# Reading a nanobody interface on 8-oxo-dGTP diphosphatase

The target is 8-oxo-dGTP diphosphatase from Desulfovibrionaceae, a type of enzyme that breaks down oxidized nucleotides.

Target sequence: MLHHNEYTNPLNVVCGILWRNERFLATQRPVNQSHAGYWEFPGGKVELGETLHIALKRELKEELGTTIFSPTFYCKINHNYGVTPLLIHFFQITVFEGEPTPLEGQTLSWITPKEANNLQFLEADKFLLQQLQQR

Starting nanobody: QVQLQESGGGLVQAGGSLRLSCAASGRPSSLLQMAWFRQTPGKEREFVAAISWYTTNTLYADSVKGRLTISRGNAKNTVSLQMNVLKPDDTAVYYCAADADIRSDDYDYWGQGTQVTVSS

Folding the sequences together gives this model.
């Protein structure tokens, strides 16, 4: 019941930064989801029993039909939403097979970090965008 | 989509107890956390308590600490708010809210509310 005992397990999330030259893949939520029209990075929750890499491969295959290789860790972001702390792991991916296809009704766009300023991204992704713009 | 339905409100004398319940339907497997808020006419909606769907974490407003307890209900996809030692100041419409968006920091879904009235 005390405040300092409220964070026993963070929820792990993985996201992929797929690079094609100087552009990364951004996905836009379809009209039938919460925050419709917002842009984000492909990814999702790490399921019980999965490693981060297994979850990343599963999410990108499910969402885009893409098989990824040799993802490299980029950064980890803590984001606390009320009572559910999130730990978001971003991986860079430069080697993949299968052209990304919007398998969940999303819109896909290959954009530079600077171009991302013209799009409305989810709040949780804004810190990552700032990091990408500094490299 | 997630739909929320509150129940258990009513009239109670000061010092009494009530148990509110909220059932989530639709796609409740996507939930991150659920919360109770309350509102009196002319005031902003006030946070009461929250519980994480995936951890044991709970959070309470200072005004209700020690008197109100949020928990997972016996039925799947339900949460309860046990309200003890009720005061007239606890009179409000109580709303159930849910956050289902993994990278959003807003509560996306709201119930219609249930009235709690505490008489002196």
């Amino acid at each position: 019941m005390l405040h300092h005992n409220e964070y026993t397990n963070p929820l792990n999330v993985v996201c992929g930064i797929l690079w094609r030259n100087e552009r990364f893949l951004a996905t836009q939520r379809p009209v039938n989801q919460s925050h419709a029209g917002y842009w984000e990075f492909p990814g999702g929750k790490v399921e019980l029993g999965e490693t981060l890499h297994i979850a990343l491969k599963r999410e990108l295959k499910e969402e885009l039909g893409t098989t990824i290789f040799s993802p490299t860790f980029y950064c980890k972001i803590n984001h606390n939403y009320g009572v559910t702390p999130l730990l978001i792991h971003f991986f860079q991916i430069t080697v993949f097979e299968g052209e990304p296809t919007p398998l969940e009704g999303q819109t896909l766009s290959w954009i530079t970090p600077k171009e991302a300023n013209n799009l409305q991204f989810l709040e949780a992704d804004k810190f990552l965008l700032q990091q990408l713009q500094q490299r | 989509q997630v739909q929320l339905q509150e129940s258990g409100g009513g009239l109670v004398q000061a010092g009494g107890s009530l148990r509110l319940s909220c059932a989530a339907s639709g796609r409740p497997s996507s939930l991150l956390q659920m919360a109770w808020f309350r509102q009196t006419p002319g005031k902003e909606r006030e946070f009461v308590a929250a519980i994480s769907w995936y951890t044991t974490n709970t959070l309470y407003a200072d005004s209700v600490k020690g008197r109100l307890t949020i928990s997972r209900g016996n039925a799947k996809n339900t949460v309860s708010l046990q309200m003890n030692v009720l005061k007239p100041d606890d009179t409000a419409v109580y709303y159930c809210a849910a956050d289902a968006d993994i990278r959003s920091d807003d509560y996306d879904y709201w119930g219609q509310g249930t009235q709690v009235t505490v008489s002196s």

The site spans strands, loops and a little helix, including the target's Tyr81–Pro85 loop, His35, Glu40, Leu122 and Asp125. Numbering runs sequentially along each chain, without an antibody scheme.

All structures and binding effects here are computed, not measured. Each mutant is built on the incumbent, the best design so far, and compared with it. The first incumbent has no reliable docked position.

## 1. R103A in CDR3

What's the binding verdict on R103A?

Result: Unfavorable, with weaker predicted binding. A long, positive side chain shrinks to a methyl group, but neither design docks reliably, so contacts cannot explain the loss.

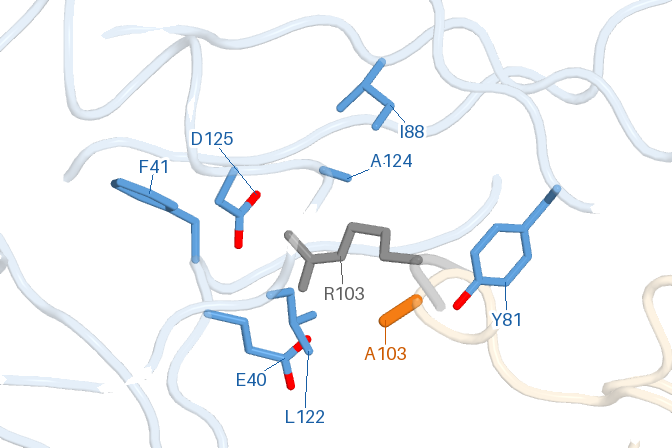
R103A near target Glu40, Leu122 and Asp125, with the old side chain gray, the new one orange and target residues blue. These views use one predicted model apiece and draw its polar contacts as dashes; the text follows the consensus of the predictions, so the two can differ.

## 2. D99Q in CDR3

In what direction, if any, would D99Q move binding?

Result: Predicted binding stays put. Trading an acid for a neutral amide leaves the placement uncertain, and the incumbent stands.

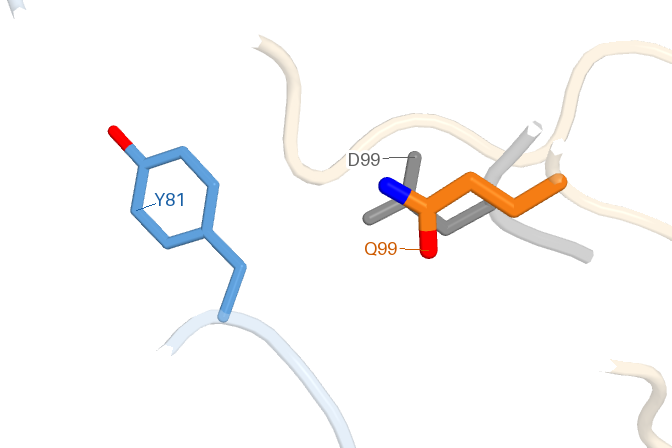
D99Q near target Tyr81.

## 3. Q33D in CDR1

Does Q33D strengthen the binder's hold?

Result: Yes, predicted binding strengthens, and a credible pose emerges. Binder Asp33 packs against target Val83 and hydrogen-bonds to its backbone and to Thr84. A short carboxylate seems well suited to fastening this loop. The mutant becomes the incumbent.

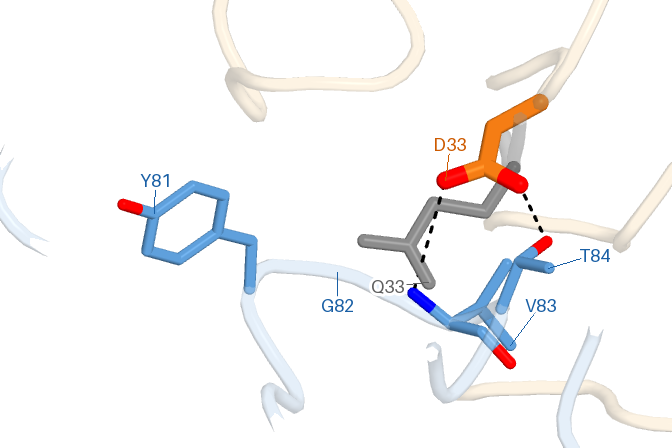
Q33D beside target Val83 and Thr84.

## 4. D105V in CDR3

What's the verdict on D105V?

Result: Indifferent, with no real change predicted. Valine rests against target Tyr81 as aspartate does, suggesting that the charge is dispensable. Binder Ile102 gains contact with target Gly44, while binder Asp106 stops packing against target His35. The incumbent stands.

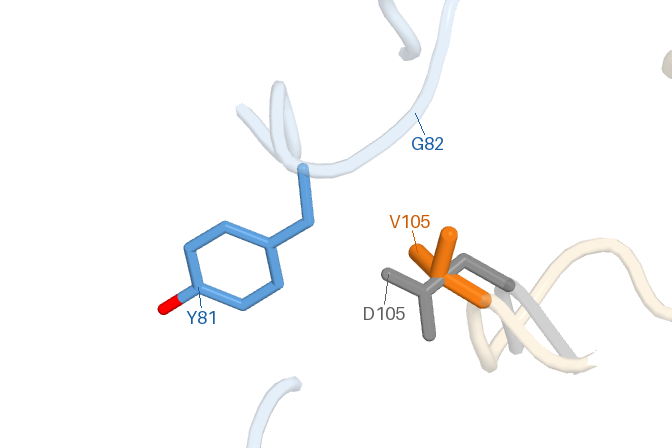
D105V beside target Tyr81 and Gly82.

## 5. L59R in CDR2 and D108F in CDR3

Which way, if any, would L59R with D108F move binding?

Result: Sharply downward in the prediction. In the incumbent, Leu59 grazes target Val83 and Asp108 lies against target Ser34. With bulkier replacements, the mutant has no dependable pose, and neither mutation can be blamed alone.

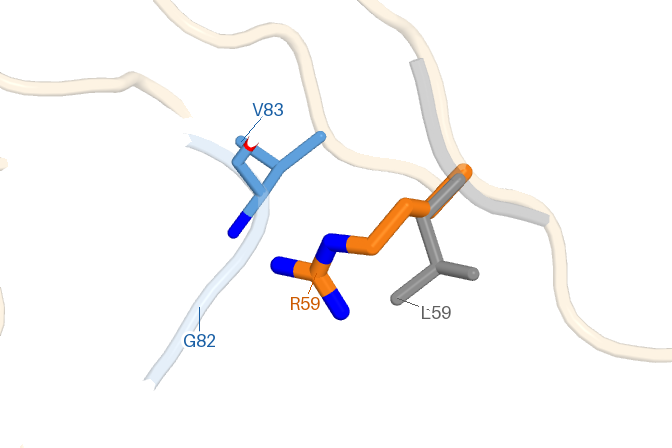
L59R, laid onto the earlier design's pose, near target Gly82 and Val83.

## 6. S104V in CDR3

Does S104V tighten the binder's grip?

Result: Yes, stronger binding is predicted. Serine packs against target His35; valine keeps that contact and also reaches target Leu122. The added nonpolar contact probably outweighs a lost hydrogen bond between binder Asp106 and His35. S104V carries forward.

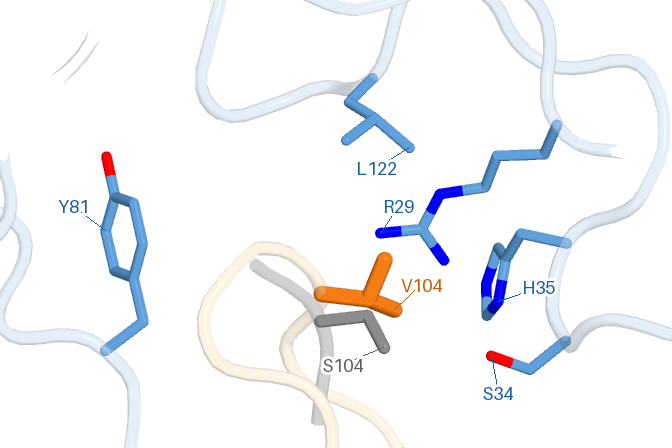
S104V beside target His35 and Leu122.

## 7. L32V in CDR1 and D105Y in CDR3

What's the verdict on L32V with D105Y?

Result: Favorable, with stronger predicted binding. Binder Val32 keeps leucine's packing and backbone hydrogen bond with target Thr84. Binder Tyr105 covers target Gly82 as well as Tyr81, while binder Ile102 loses touch with target Lys45. The broad ring may help, but the pair's effects cannot be separated. Both carry forward.

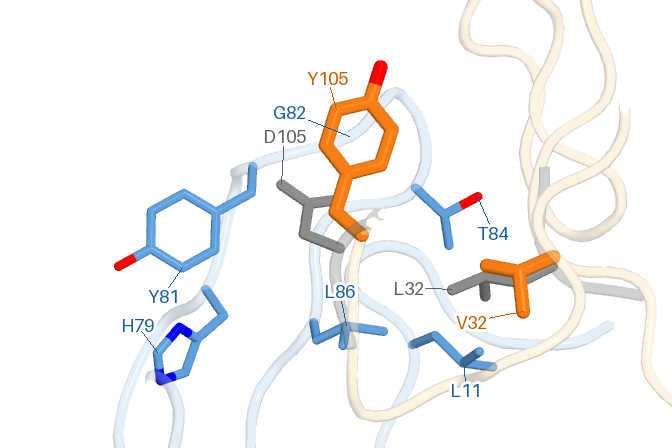
L32V and D105Y near target Tyr81, Gly82 and Thr84.

## 8. W53N in CDR2

In what direction, if any, would W53N move binding?

Result: Downward, by prediction. Either side chain only brushes target Thr84, yet binder Val32 and Asp33 each lose a hydrogen bond to it. New packing, of binder Ala50 on target Val83 and binder Ile102 on target Leu11, does not compensate. Tryptophan may brace CDR1, and it stays.

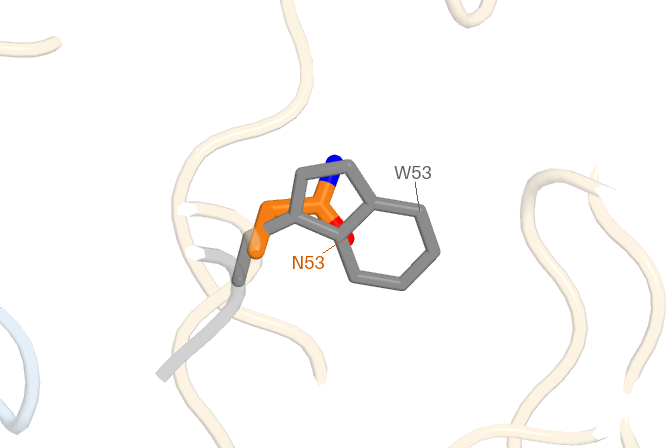
W53N, with no target residue close enough to draw.

## 9. R103E in CDR3

Does R103E strengthen the binder's hold?

Result: No, predicted binding is far weaker. The incumbent's Arg103 forms salt bridges with target Glu40 and Asp125 and packs against Leu122. The mutant has no reliable pose, probably because glutamate brings negative charge to two acids. This also suggests why alanine fares poorly here.

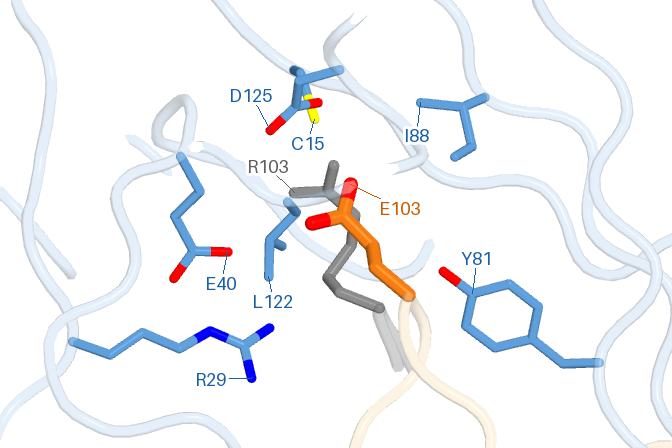
R103E near target Glu40, Leu122 and Asp125.

## 10. V32T in CDR1

What's the verdict on V32T?

Result: Strongly unfavorable, with much weaker predicted binding. Threonine resembles valine in shape, but loses the backbone hydrogen bond to target Thr84 and scarcely touches it. Binder Asp101 loses its hydrogen bond to target Ser34. Binder Arg103 gains one to target Phe41's backbone but nears the like-charged target Arg29. A nonpolar side chain may be needed to seat CDR1.

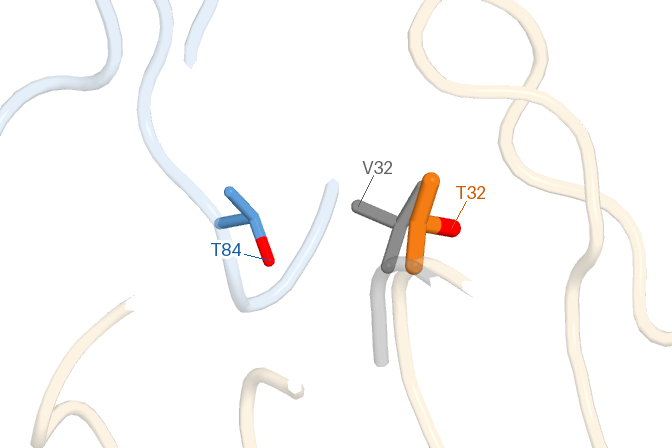
V32T beside target Thr84.

## 11. D33S in CDR1

Which way, if any, would D33S move binding?

Result: Steeply downward in the prediction. Aspartate hydrogen-bonds to the backbones of target Val83 and Thr84, whereas serine only skims them. Binder Tyr54 and Asn57 also lose contacts with target Tyr7 and Asn9, respectively, despite some new packing elsewhere. One short hydroxyl apparently cannot replace two carboxylate oxygens.

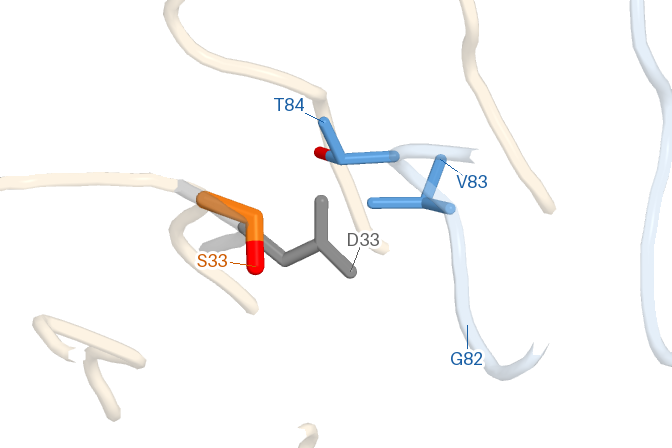
D33S beside target Val83 and Thr84.

## 12. D106G in CDR3

Does D106G tighten the binder's grip?

Result: Yes, predicted binding strengthens. Aspartate packs against target His35, while glycine makes no lasting contact. Elsewhere, binder Ala50 and Leu59 settle against target Val83, and binder Ile102 trades target Leu86 for Gly44. Hydrogen bonds to target Asn9 and Ser34 are lost. Glycine may let CDR3 relax, though the contacts leave the gain unclear. D106G carries forward.

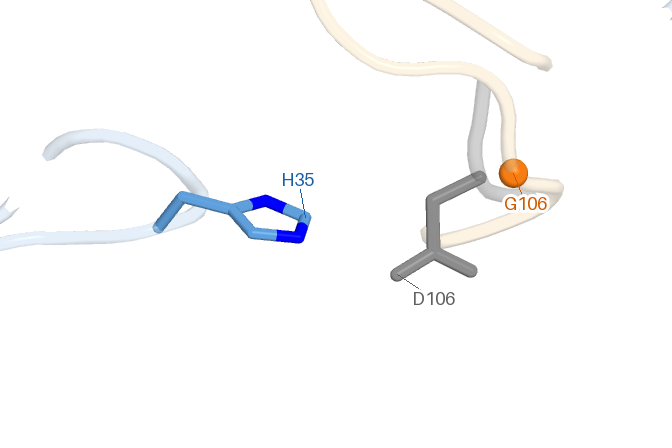
D106G near target His35.

## 13. S52N in CDR2

What's the verdict on S52N?

Result: Strongly unfavorable, with far weaker predicted binding. Binder Ser52 nestles against target Val83 and Thr84, hydrogen-bonding to the latter. With asparagine, the pose becomes uncertain; the larger amide probably does not fit.

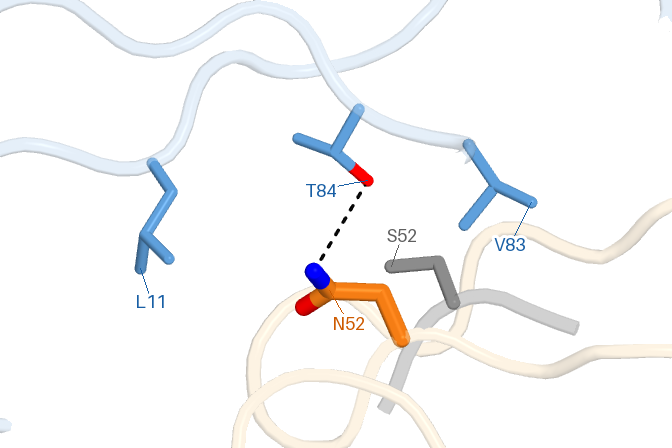
S52N beside target Val83 and Thr84.

## 14. D33Y in CDR1 and V104K in CDR3

In what direction, if any, would D33Y with V104K move binding?

Result: Far downward in the prediction, with no credible pose. Tyrosine replaces the acid fastening target Val83 and Thr84, while lysine puts charge where valine meets target His35 and Leu122. Either could be responsible.

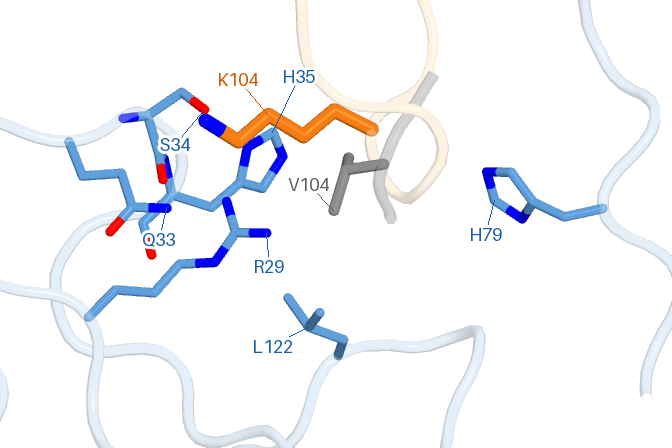
V104K, laid onto the earlier design's pose, near target His35 and Leu122.

## 15. L59A in CDR2

Does L59A strengthen the binder's hold?

Result: No, predicted binding stays roughly where it is. Leucine packs against target Val83 and alanine hardly reaches it, so this contact seems to contribute little. The incumbent stands.

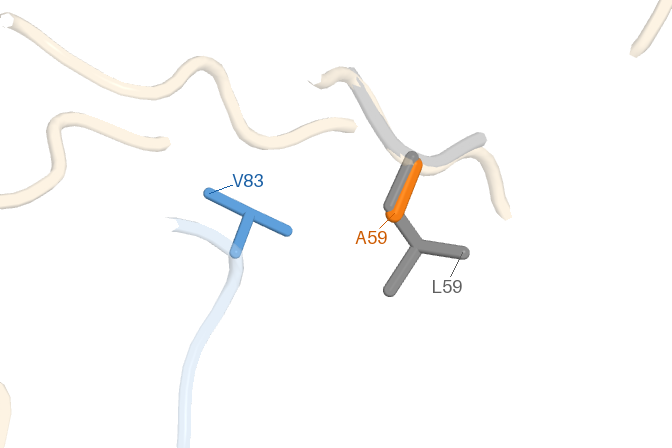
L59A near target Val83.

## 16. V32I in CDR1 and R103H in CDR3

What's the verdict on V32I with R103H?

Result: Strongly unfavorable, with much weaker predicted binding. Binder Ile32 preserves valine's contacts with target Thr84. Binder His103 still touches target Leu122 but loses both salt bridges. Binder Ser29 and Tyr54 gain hydrogen bonds to target Lys45, while Tyr54 leaves target Tyr7. The missing salt bridges are the likeliest cause, though neither mutation is tested alone.

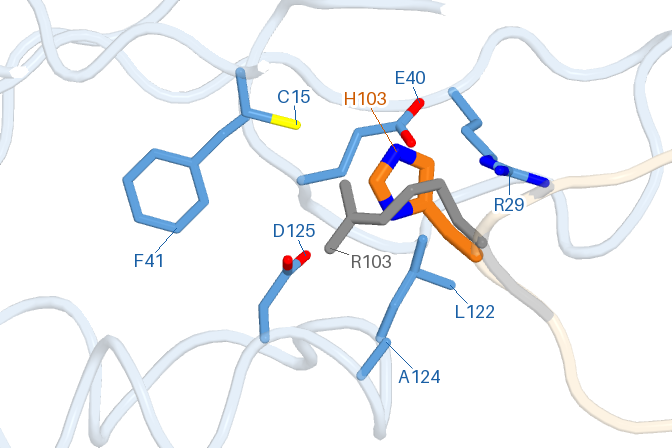
R103H near target Glu40, Leu122 and Asp125.

## What this target wants

The best design is mutant 12, carrying L32V, Q33D, S104V, D105Y and D106G. It docks confidently and is predicted to bind far better than the start.

Final sequence: QVQLQESGGGLVQAGGSLRLSCAASGRPSSLVDMAWFRQTPGKEREFVAAISWYTTNTLYADSVKGRLTISRGNAKNTVSLQMNVLKPDDTAVYYCAADADIRVYGYDYWGQGTQVTVSS

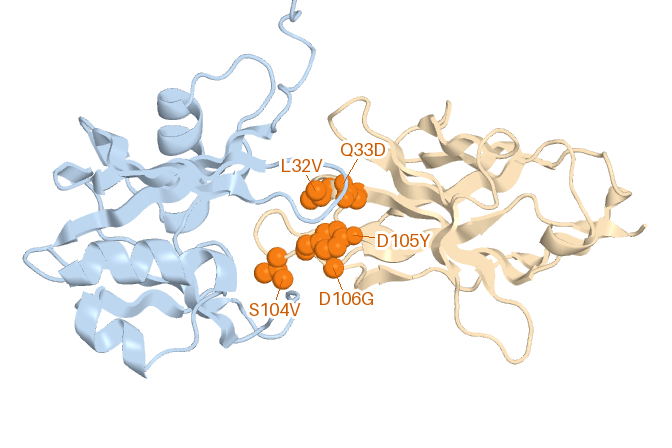
The final complex, with the target pale blue, the binder pale orange and side chains differing from the start as orange spheres.

The predictions favor two anchors. At target Val83 and Thr84, they favor a nonpolar binder residue at 32, aspartate at 33 and a small serine at 52, with Trp53 as probable support. At target Glu40 and Asp125, they favor binder Arg103.

Around these, the modelled binder sets Val104 against target His35 and Leu122, Tyr105 against target Tyr81 and Gly82, and glycine at 106. Binder Tyr54, Ile102 and Asp101, which pairs with target Arg29, also make contacts but are never varied. Binder position 59 tolerates alanine.

The predictions disfavor threonine at binder position 32, serine or glutamine at 33, asparagine at 52 or 53, and giving up the arginine at 103, especially for an acid.